The target was the acylphosphatase from Lipomyces.

Target sequence: MDPLRRIAFEVQGRVQGVGFRRFVERKALSIGDMSGWVLNAKNGAVKGEAQGAADDLERLIEALKSGPFSSRVDKVDYNFIHVISSETGFVIRPGRW

Starting nanobody, numbered sequentially along the chain: QVQLQESGGGLVQAGGSLRLSCAASGSTITNYFMGWYRQAPGKQRELVAVINDGSINYADSVKGRFTISRDNAKNTVYLQMDSLRPEDTAVYYCNAVPMLKLSEEYWGQGTQVTVSS

Predicted complex (target, then binder):
């Protein structure tokens, strides 16, 4: 059985202004049964949280390492965080200042 | 396959401290998310802390009181628990999840921590 997990992630590189958040949203929706959010962080990174089956999260993490065509991904950091029991959907959030 | 053995549990008064150790064998801990989970009687097992090369994460209920660390040379992960409260009473489990296979996980046998008021 593929366990339900939640990660916090941060993607560094030339990752803002290149369609990265929409790329992540599309990938999460394409995988299915995934919830969370993504935003542009003040430090130039793209950050977010994703929850889903462990194998599905692996697919999302590989997509984060690649990024959309016009990006350059330098680093992807992620770690486990608490699973949320009532979250649905994957959304782009407003950036943090 | 990694094998995990916890130690350091015991009985302590509220406000006291304990240090848990998780000795790993069979594989290097640098290939894993290493973590501590706990299970109180009648409750589900919950995340306490997780460490990897790039980050540390804590449950909100233990932030500022517990510290996870690792010693790669000893292949060991630690949980320093300070300002202990009766609600920290639980069996504490070491956990390892391979960075390259998040669907796998390995557990130790657990060590009991009891905090008396």

All structures and binding effects described here were computed, not measured.

The first step made the mutation Ile56Tyr in the binder's CDR2. Versus the starting design, the variant was predicted to be the weaker binder. Ile56 had only grazed target Asn79, and with tyrosine the complex could not be modelled reliably, so no contacts explained the loss.

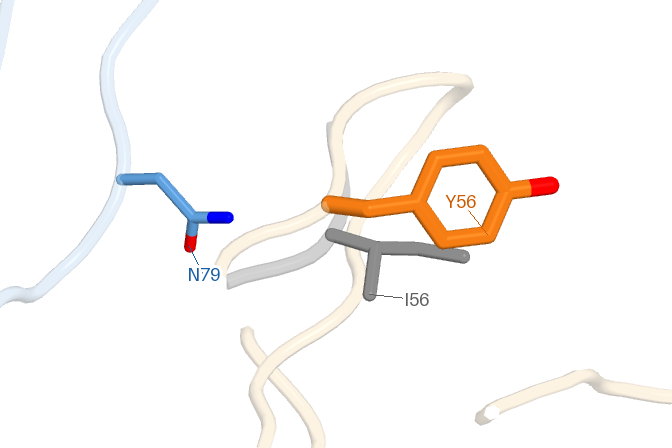
Ile56Tyr beside target Asn79, with the old side chain in gray, the new one in orange and target residues in blue. Here and below, any dashes link polar atoms that lie close in one sampled model; the text follows the consensus of the predictions, so the two can differ.

Next came Phe33Tyr in CDR1. Binding-wise, the variant was predicted to be severely impaired. Phe33 had rested against the target's strand at Tyr78, Asn79 and Phe80, whereas the variant had no dependable placement. Tyrosine adds only a hydroxyl, which suggested that this spot lacked room or a partner for a polar tip.

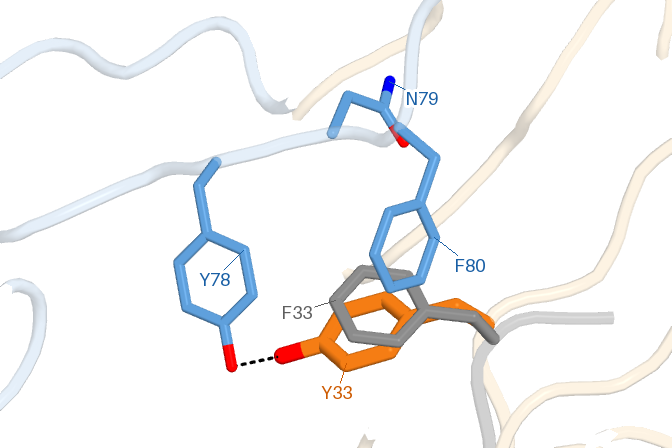
Phe33Tyr with target Tyr78, Asn79 and Phe80.

The next step was Asn57Thr in CDR2. Predicted binding after this mutation was stronger. Asn57 had hydrogen-bonded to the backbone of target Phe80 and lain against Ile81. Threonine kept both contacts, added a hydrogen bond to target Asn79 and also packed against Phe80. Its hydroxyl and methyl probably suited a strand offering polar and nonpolar groups side by side. The variant became the running best.

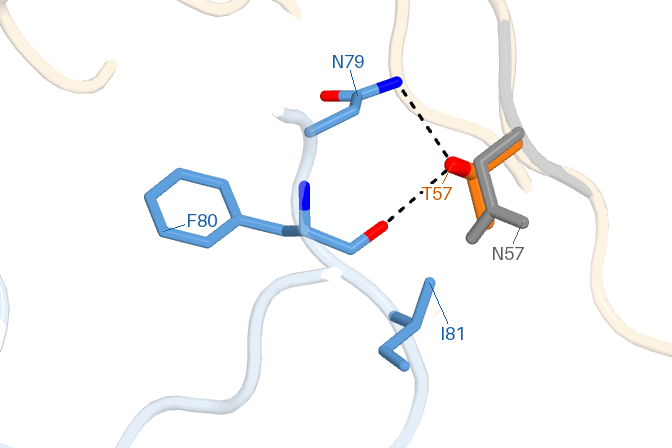
Asn57Thr with target Asn79, Phe80 and Ile81.

Ser55Asp in CDR2 was then combined with Ser103Lys in CDR3. Versus the running best, the double variant was probably a much weaker binder. Binder Ser55 had hydrogen-bonded to target Asn79, while Ser103 had sat at the fringe of target Asp2, Pro3, Arg5, Ala54, Asp55 and Glu58. No trustworthy complex emerged, and this step alone could not separate the two new charges.

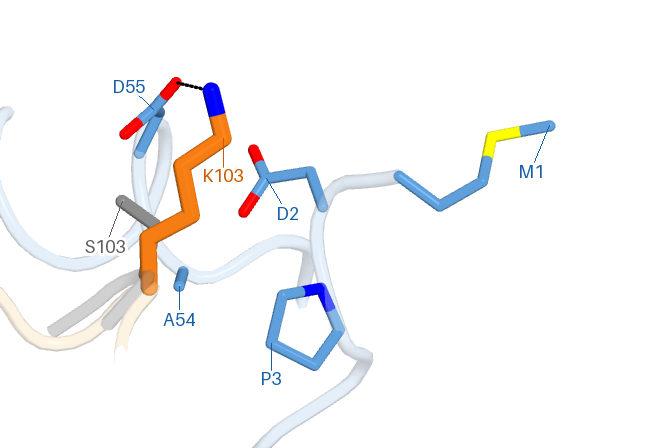
Ser103Lys with target Met1, Asp2, Pro3, Ala54 and Asp55.

Val50Thr followed, in CDR2. Binding-wise, the variant was modelled as impaired. Val50 had made a backbone hydrogen bond to target Asn79 and packed against Asn79 and Phe80; threonine made only a hydrogen bond to Asn79. Nearby, binder Ser55 gained a backbone hydrogen bond to Asn79, and Thr57 traded its hydrogen bond to that residue for packing. The new polar contacts apparently did not repay the lost ones, including the nonpolar contact with Phe80.

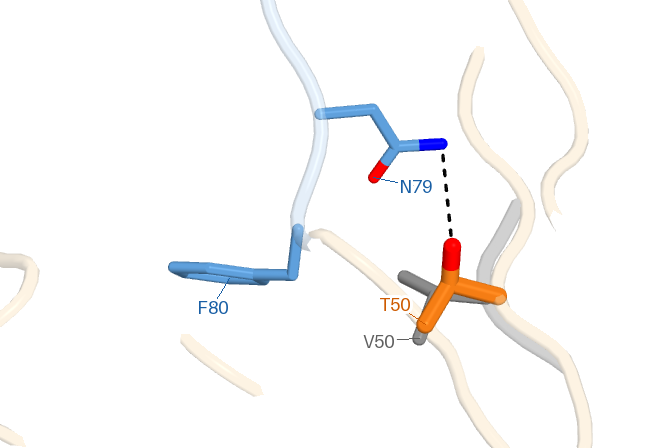
Val50Thr with target Asn79 and Phe80.

The binder's Ser55Asp was then tried alone. Computed binding after this mutation was far weaker. The serine's hydrogen bond to target Asn79 gave way to a complex too uncertain to interpret. A carboxylate cannot donate a hydrogen bond as a hydroxyl does, and it may have been repelled by target Asp77. This mutation was enough to account for the earlier pair's result, leaving the effect of Ser103Lys unknown.

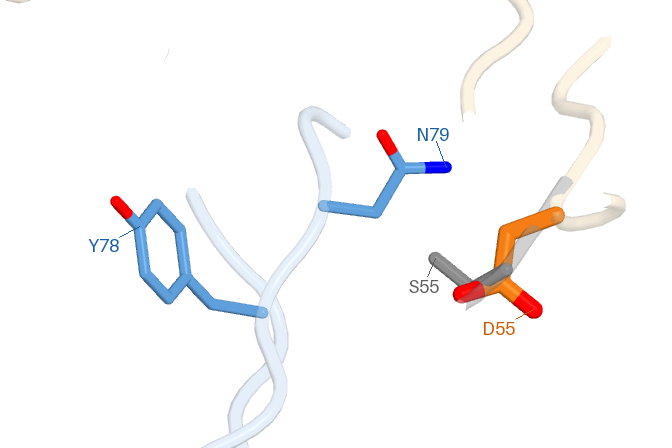
Ser55Asp with target Tyr78 and Asn79.

The next step paired Val50Ser with Leu102Trp in CDR3. Versus the running best, the variant was predicted to be the stronger binder. Leu102 had made backbone hydrogen bonds to target Arg5 and Glu58 but packed only against Glu58. Tryptophan kept those contacts and also reached target Ile7, Ala54, Leu57, Ile61, Tyr78 and Phe80, a largely hydrophobic pocket between helix and strands.

Binder Ser50 gave up valine's packing, but kept the backbone hydrogen bond to target Asn79 and added another bond to it. Binder Ser55 and Thr57 shifted their contacts as they had with Val50Thr. Filling the pocket was a plausible source of the gain, though neither mutation was tested alone. Both were carried forward.

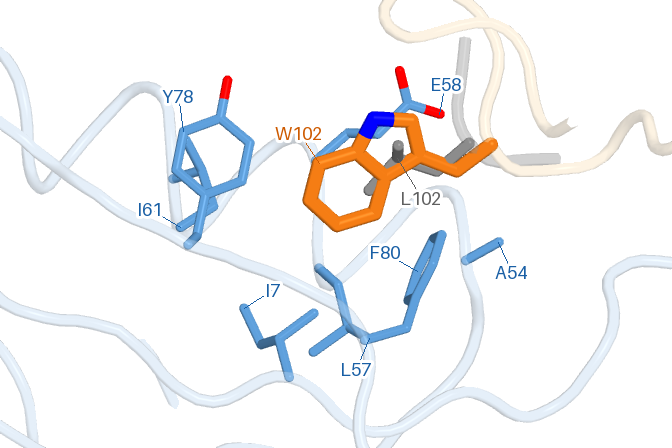
Leu102Trp with target Ile7, Ala54, Leu57, Glu58, Ile61, Tyr78 and Phe80.

Ser103Thr came next. Binding-wise, the variant was expected to be impaired. Where serine had made only glancing contacts, threonine pressed against target Asp2 and Pro3, and the binder's framework residue Leu47 lost its packing against target Phe80. The extra methyl may have nudged the binder out of position.

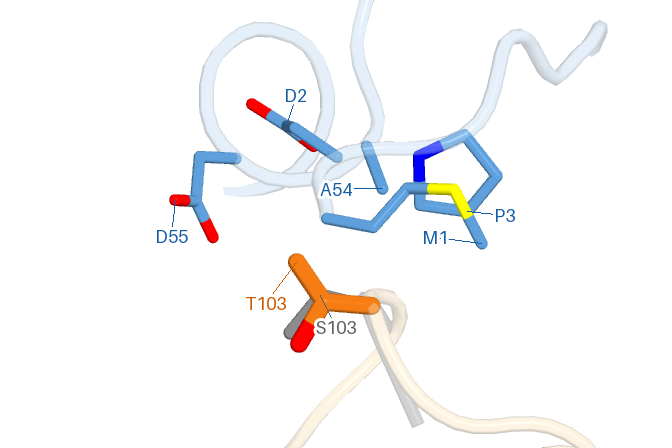
Ser103Thr with target Met1, Asp2, Pro3, Ala54 and Asp55.

The following step made Gly54His in CDR2. Modelled binding after this mutation was stronger. Glycine, with no side chain, had scarcely reached target Asp77. Histidine hydrogen-bonded to Asp77 and to the backbone of target Tyr78, and packed against both residues. Its ring offers a flat surface and a hydrogen-bond donor, which likely suited this acidic part of the strand. The mutation joined the running best.

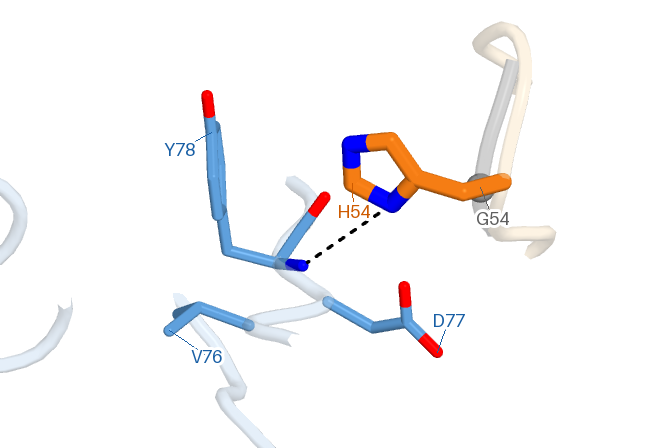
Gly54His with target Val76, Asp77 and Tyr78.

Binder Thr57 was then shortened by Thr57Ser. Versus the running best, the variant was probably a much weaker binder. Threonine had packed against target Asn79 and Ile81 and bonded to the Phe80 backbone; serine only hydrogen-bonded to Asn79. Binder Ser50 picked up the bond to Phe80 and Asn52 gained one to Asn79, but Phe33 lost its packing against Asn79 and His54 lost both hydrogen bonds. Threonine's methyl thus seemed to help seat the whole loop.

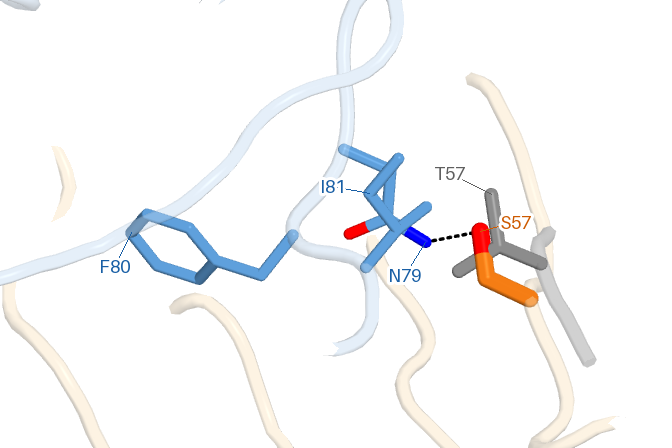
Thr57Ser with target Asn79, Phe80 and Ile81.

Ser103His was the next mutation. Binding-wise, the variant was predicted to be greatly impaired. Histidine replaced serine's light contacts with packing against target Pro3. That did not explain so large a loss, though together with threonine it suggested little tolerance for bulk beside the target's N-terminus.

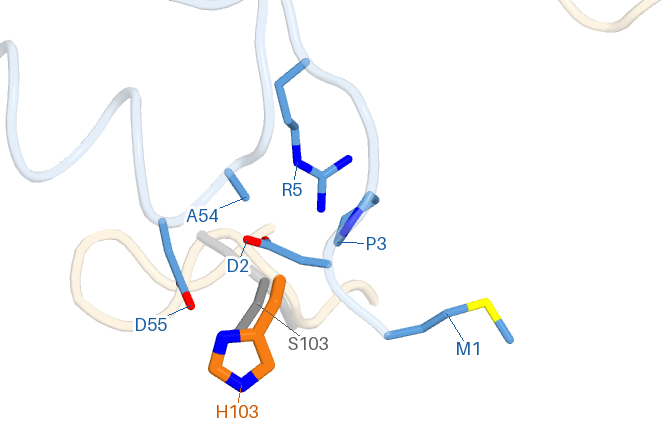
Ser103His with target Met1, Asp2, Pro3, Arg5, Ala54 and Asp55.

His54Tyr followed in the binder's CDR2. Predicted binding after this mutation was weaker. Tyrosine preserved the packing against target Asp77 and Tyr78 and the bond to the Tyr78 backbone, but lost the hydrogen bond to Asp77. Binder Ser55 gained a bond to target Asn79, evidently without making up the difference. Histidine's advantage probably lay in placing a donor where the aspartate could reach it.

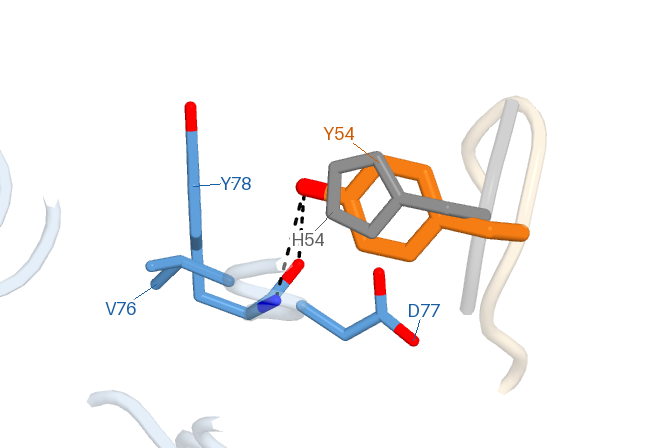
His54Tyr with target Val76, Asp77 and Tyr78.

The next step made Lys101Arg in CDR3. Versus the running best, the variant was probably about as good a binder. Both positively charged side chains only skirted target Glu58, and neither formed a salt bridge with it. The lysine was retained.

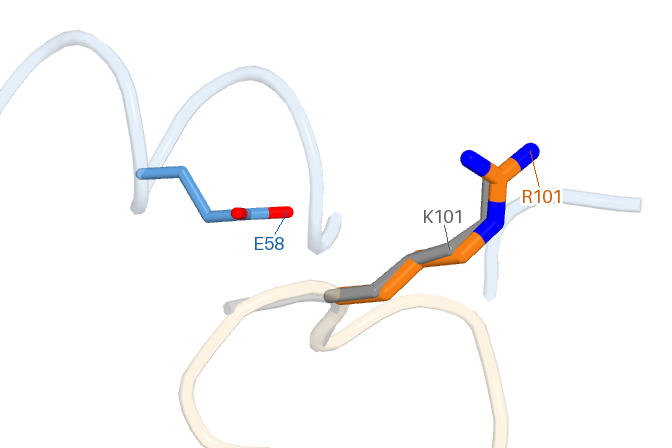
Lys101Arg with target Glu58.

Ile51Phe was then made in CDR2. Binding-wise, the variant was computed to be severely impaired. Ile51 had been in marginal contact with target Asn79, and the variant gave no reliable complex. This position usually faces a nanobody's core, so the larger ring may have distorted the loop, although the contacts could not show this.

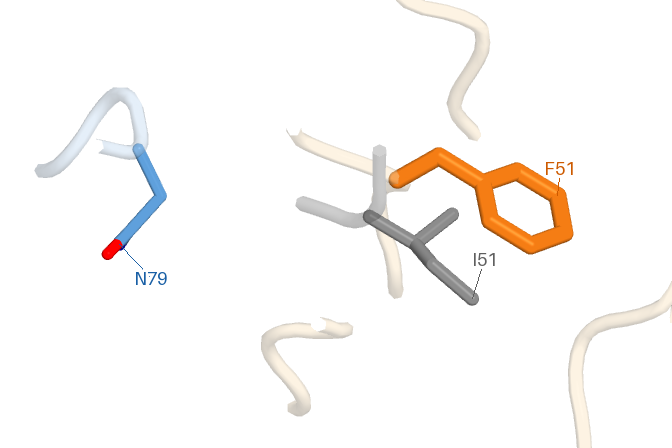
Ile51Phe with target Asn79.

Another step made Thr57His in the binder. Expected binding after this mutation was far weaker. Histidine still lay against target Ile81, but lost threonine's packing against Asn79 and its bond to the Phe80 backbone. Binder Ser50 and Ser55 gained hydrogen bonds to the Phe80 backbone and Asn79, respectively. However, binder Phe33 came away from Asn79, Leu47 from Phe80, and His54 lost its bond to Asp77. With asparagine, serine and histidine all behind threonine, the site appeared to prefer a compact, branched side chain with a hydroxyl.

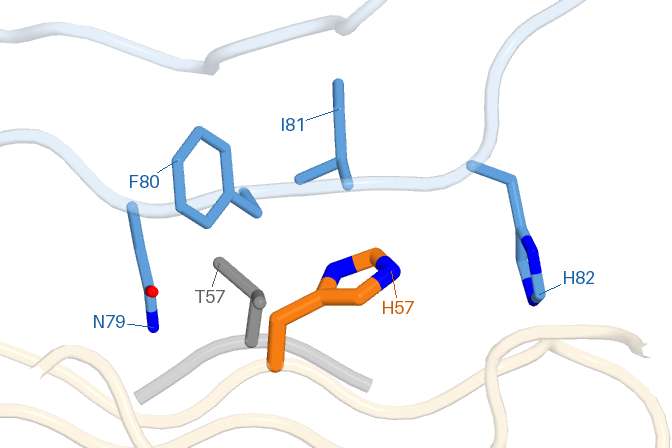
Thr57His with target Asn79, Phe80, Ile81 and His82.

Ser103Leu and Glu104Tyr were made together in CDR3. Versus the running best, the variant was predicted to be a much weaker binder. Leucine packed against target Asp2, which serine had only brushed, and Tyr104 lost the backbone hydrogen bond that Glu104 had made to target Arg5. In CDR2, His54 lost its bond to the target's Tyr78 backbone and Ser55 its packing against Asn79. The result was consistent with crowding at position 103, but could not be assigned to either mutation.

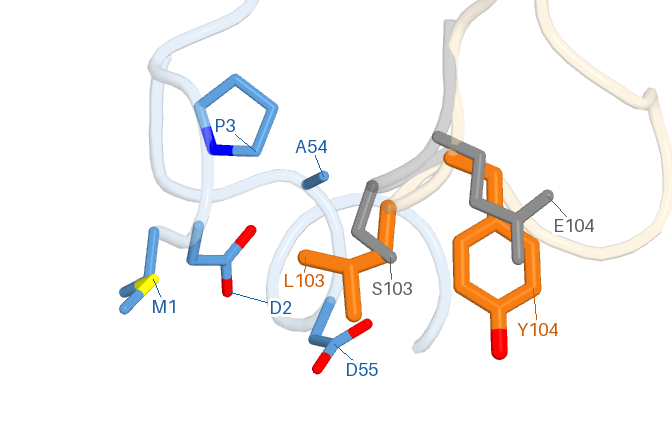
Ser103Leu and Glu104Tyr with target Met1, Asp2, Pro3, Ala54 and Asp55.

The best design overall carried Val50Ser, Gly54His, Asn57Thr and Leu102Trp. It had a confidently modelled interface and was predicted to bind far better than the starting nanobody.

Final sequence: QVQLQESGGGLVQAGGSLRLSCAASGSTITNYFMGWYRQAPGKQRELVASINDHSITYADSVKGRFTISRDNAKNTVYLQMDSLRPEDTAVYYCNAVPMLKWSEEYWGQGTQVTVSS

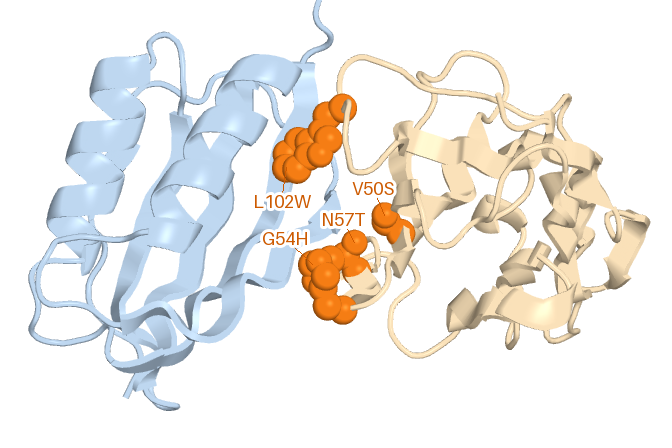
The final complex, with the target in pale blue, the binder in pale orange and the side chains that differ from the start as orange spheres.

The predictions favored a binder that gripped two neighboring features of the target. Along the stretch from target Asp77 to Ile81, they favored histidine at binder position 54 to bond with Asp77, and threonine at 57 to combine packing with a bond to the Phe80 backbone. Binder Ser50 and Ser55 bonded to target Asn79, and Asn52 to the Tyr78 backbone, while Phe33, Leu47 and Val97 supplied nonpolar contact around target Phe80. For the pocket lined by target Ile7, Leu57, Ile61, Tyr78 and Phe80, the favored design offered a large aromatic residue, Trp102, tested only alongside Ser50. Beside it, target Arg5 was held by backbone hydrogen bonds from binder Trp102 and Glu104 and a salt bridge from Glu105.

The predictions disfavored a hydroxyl on binder Phe33, a negative charge at 55, aromatic rings at 51 or 56, threonine in place of valine at 50, tyrosine in place of histidine at 54, and a smaller or bulkier residue at 57. At binder position 103, next to the target's N-terminus, they favored keeping the small serine.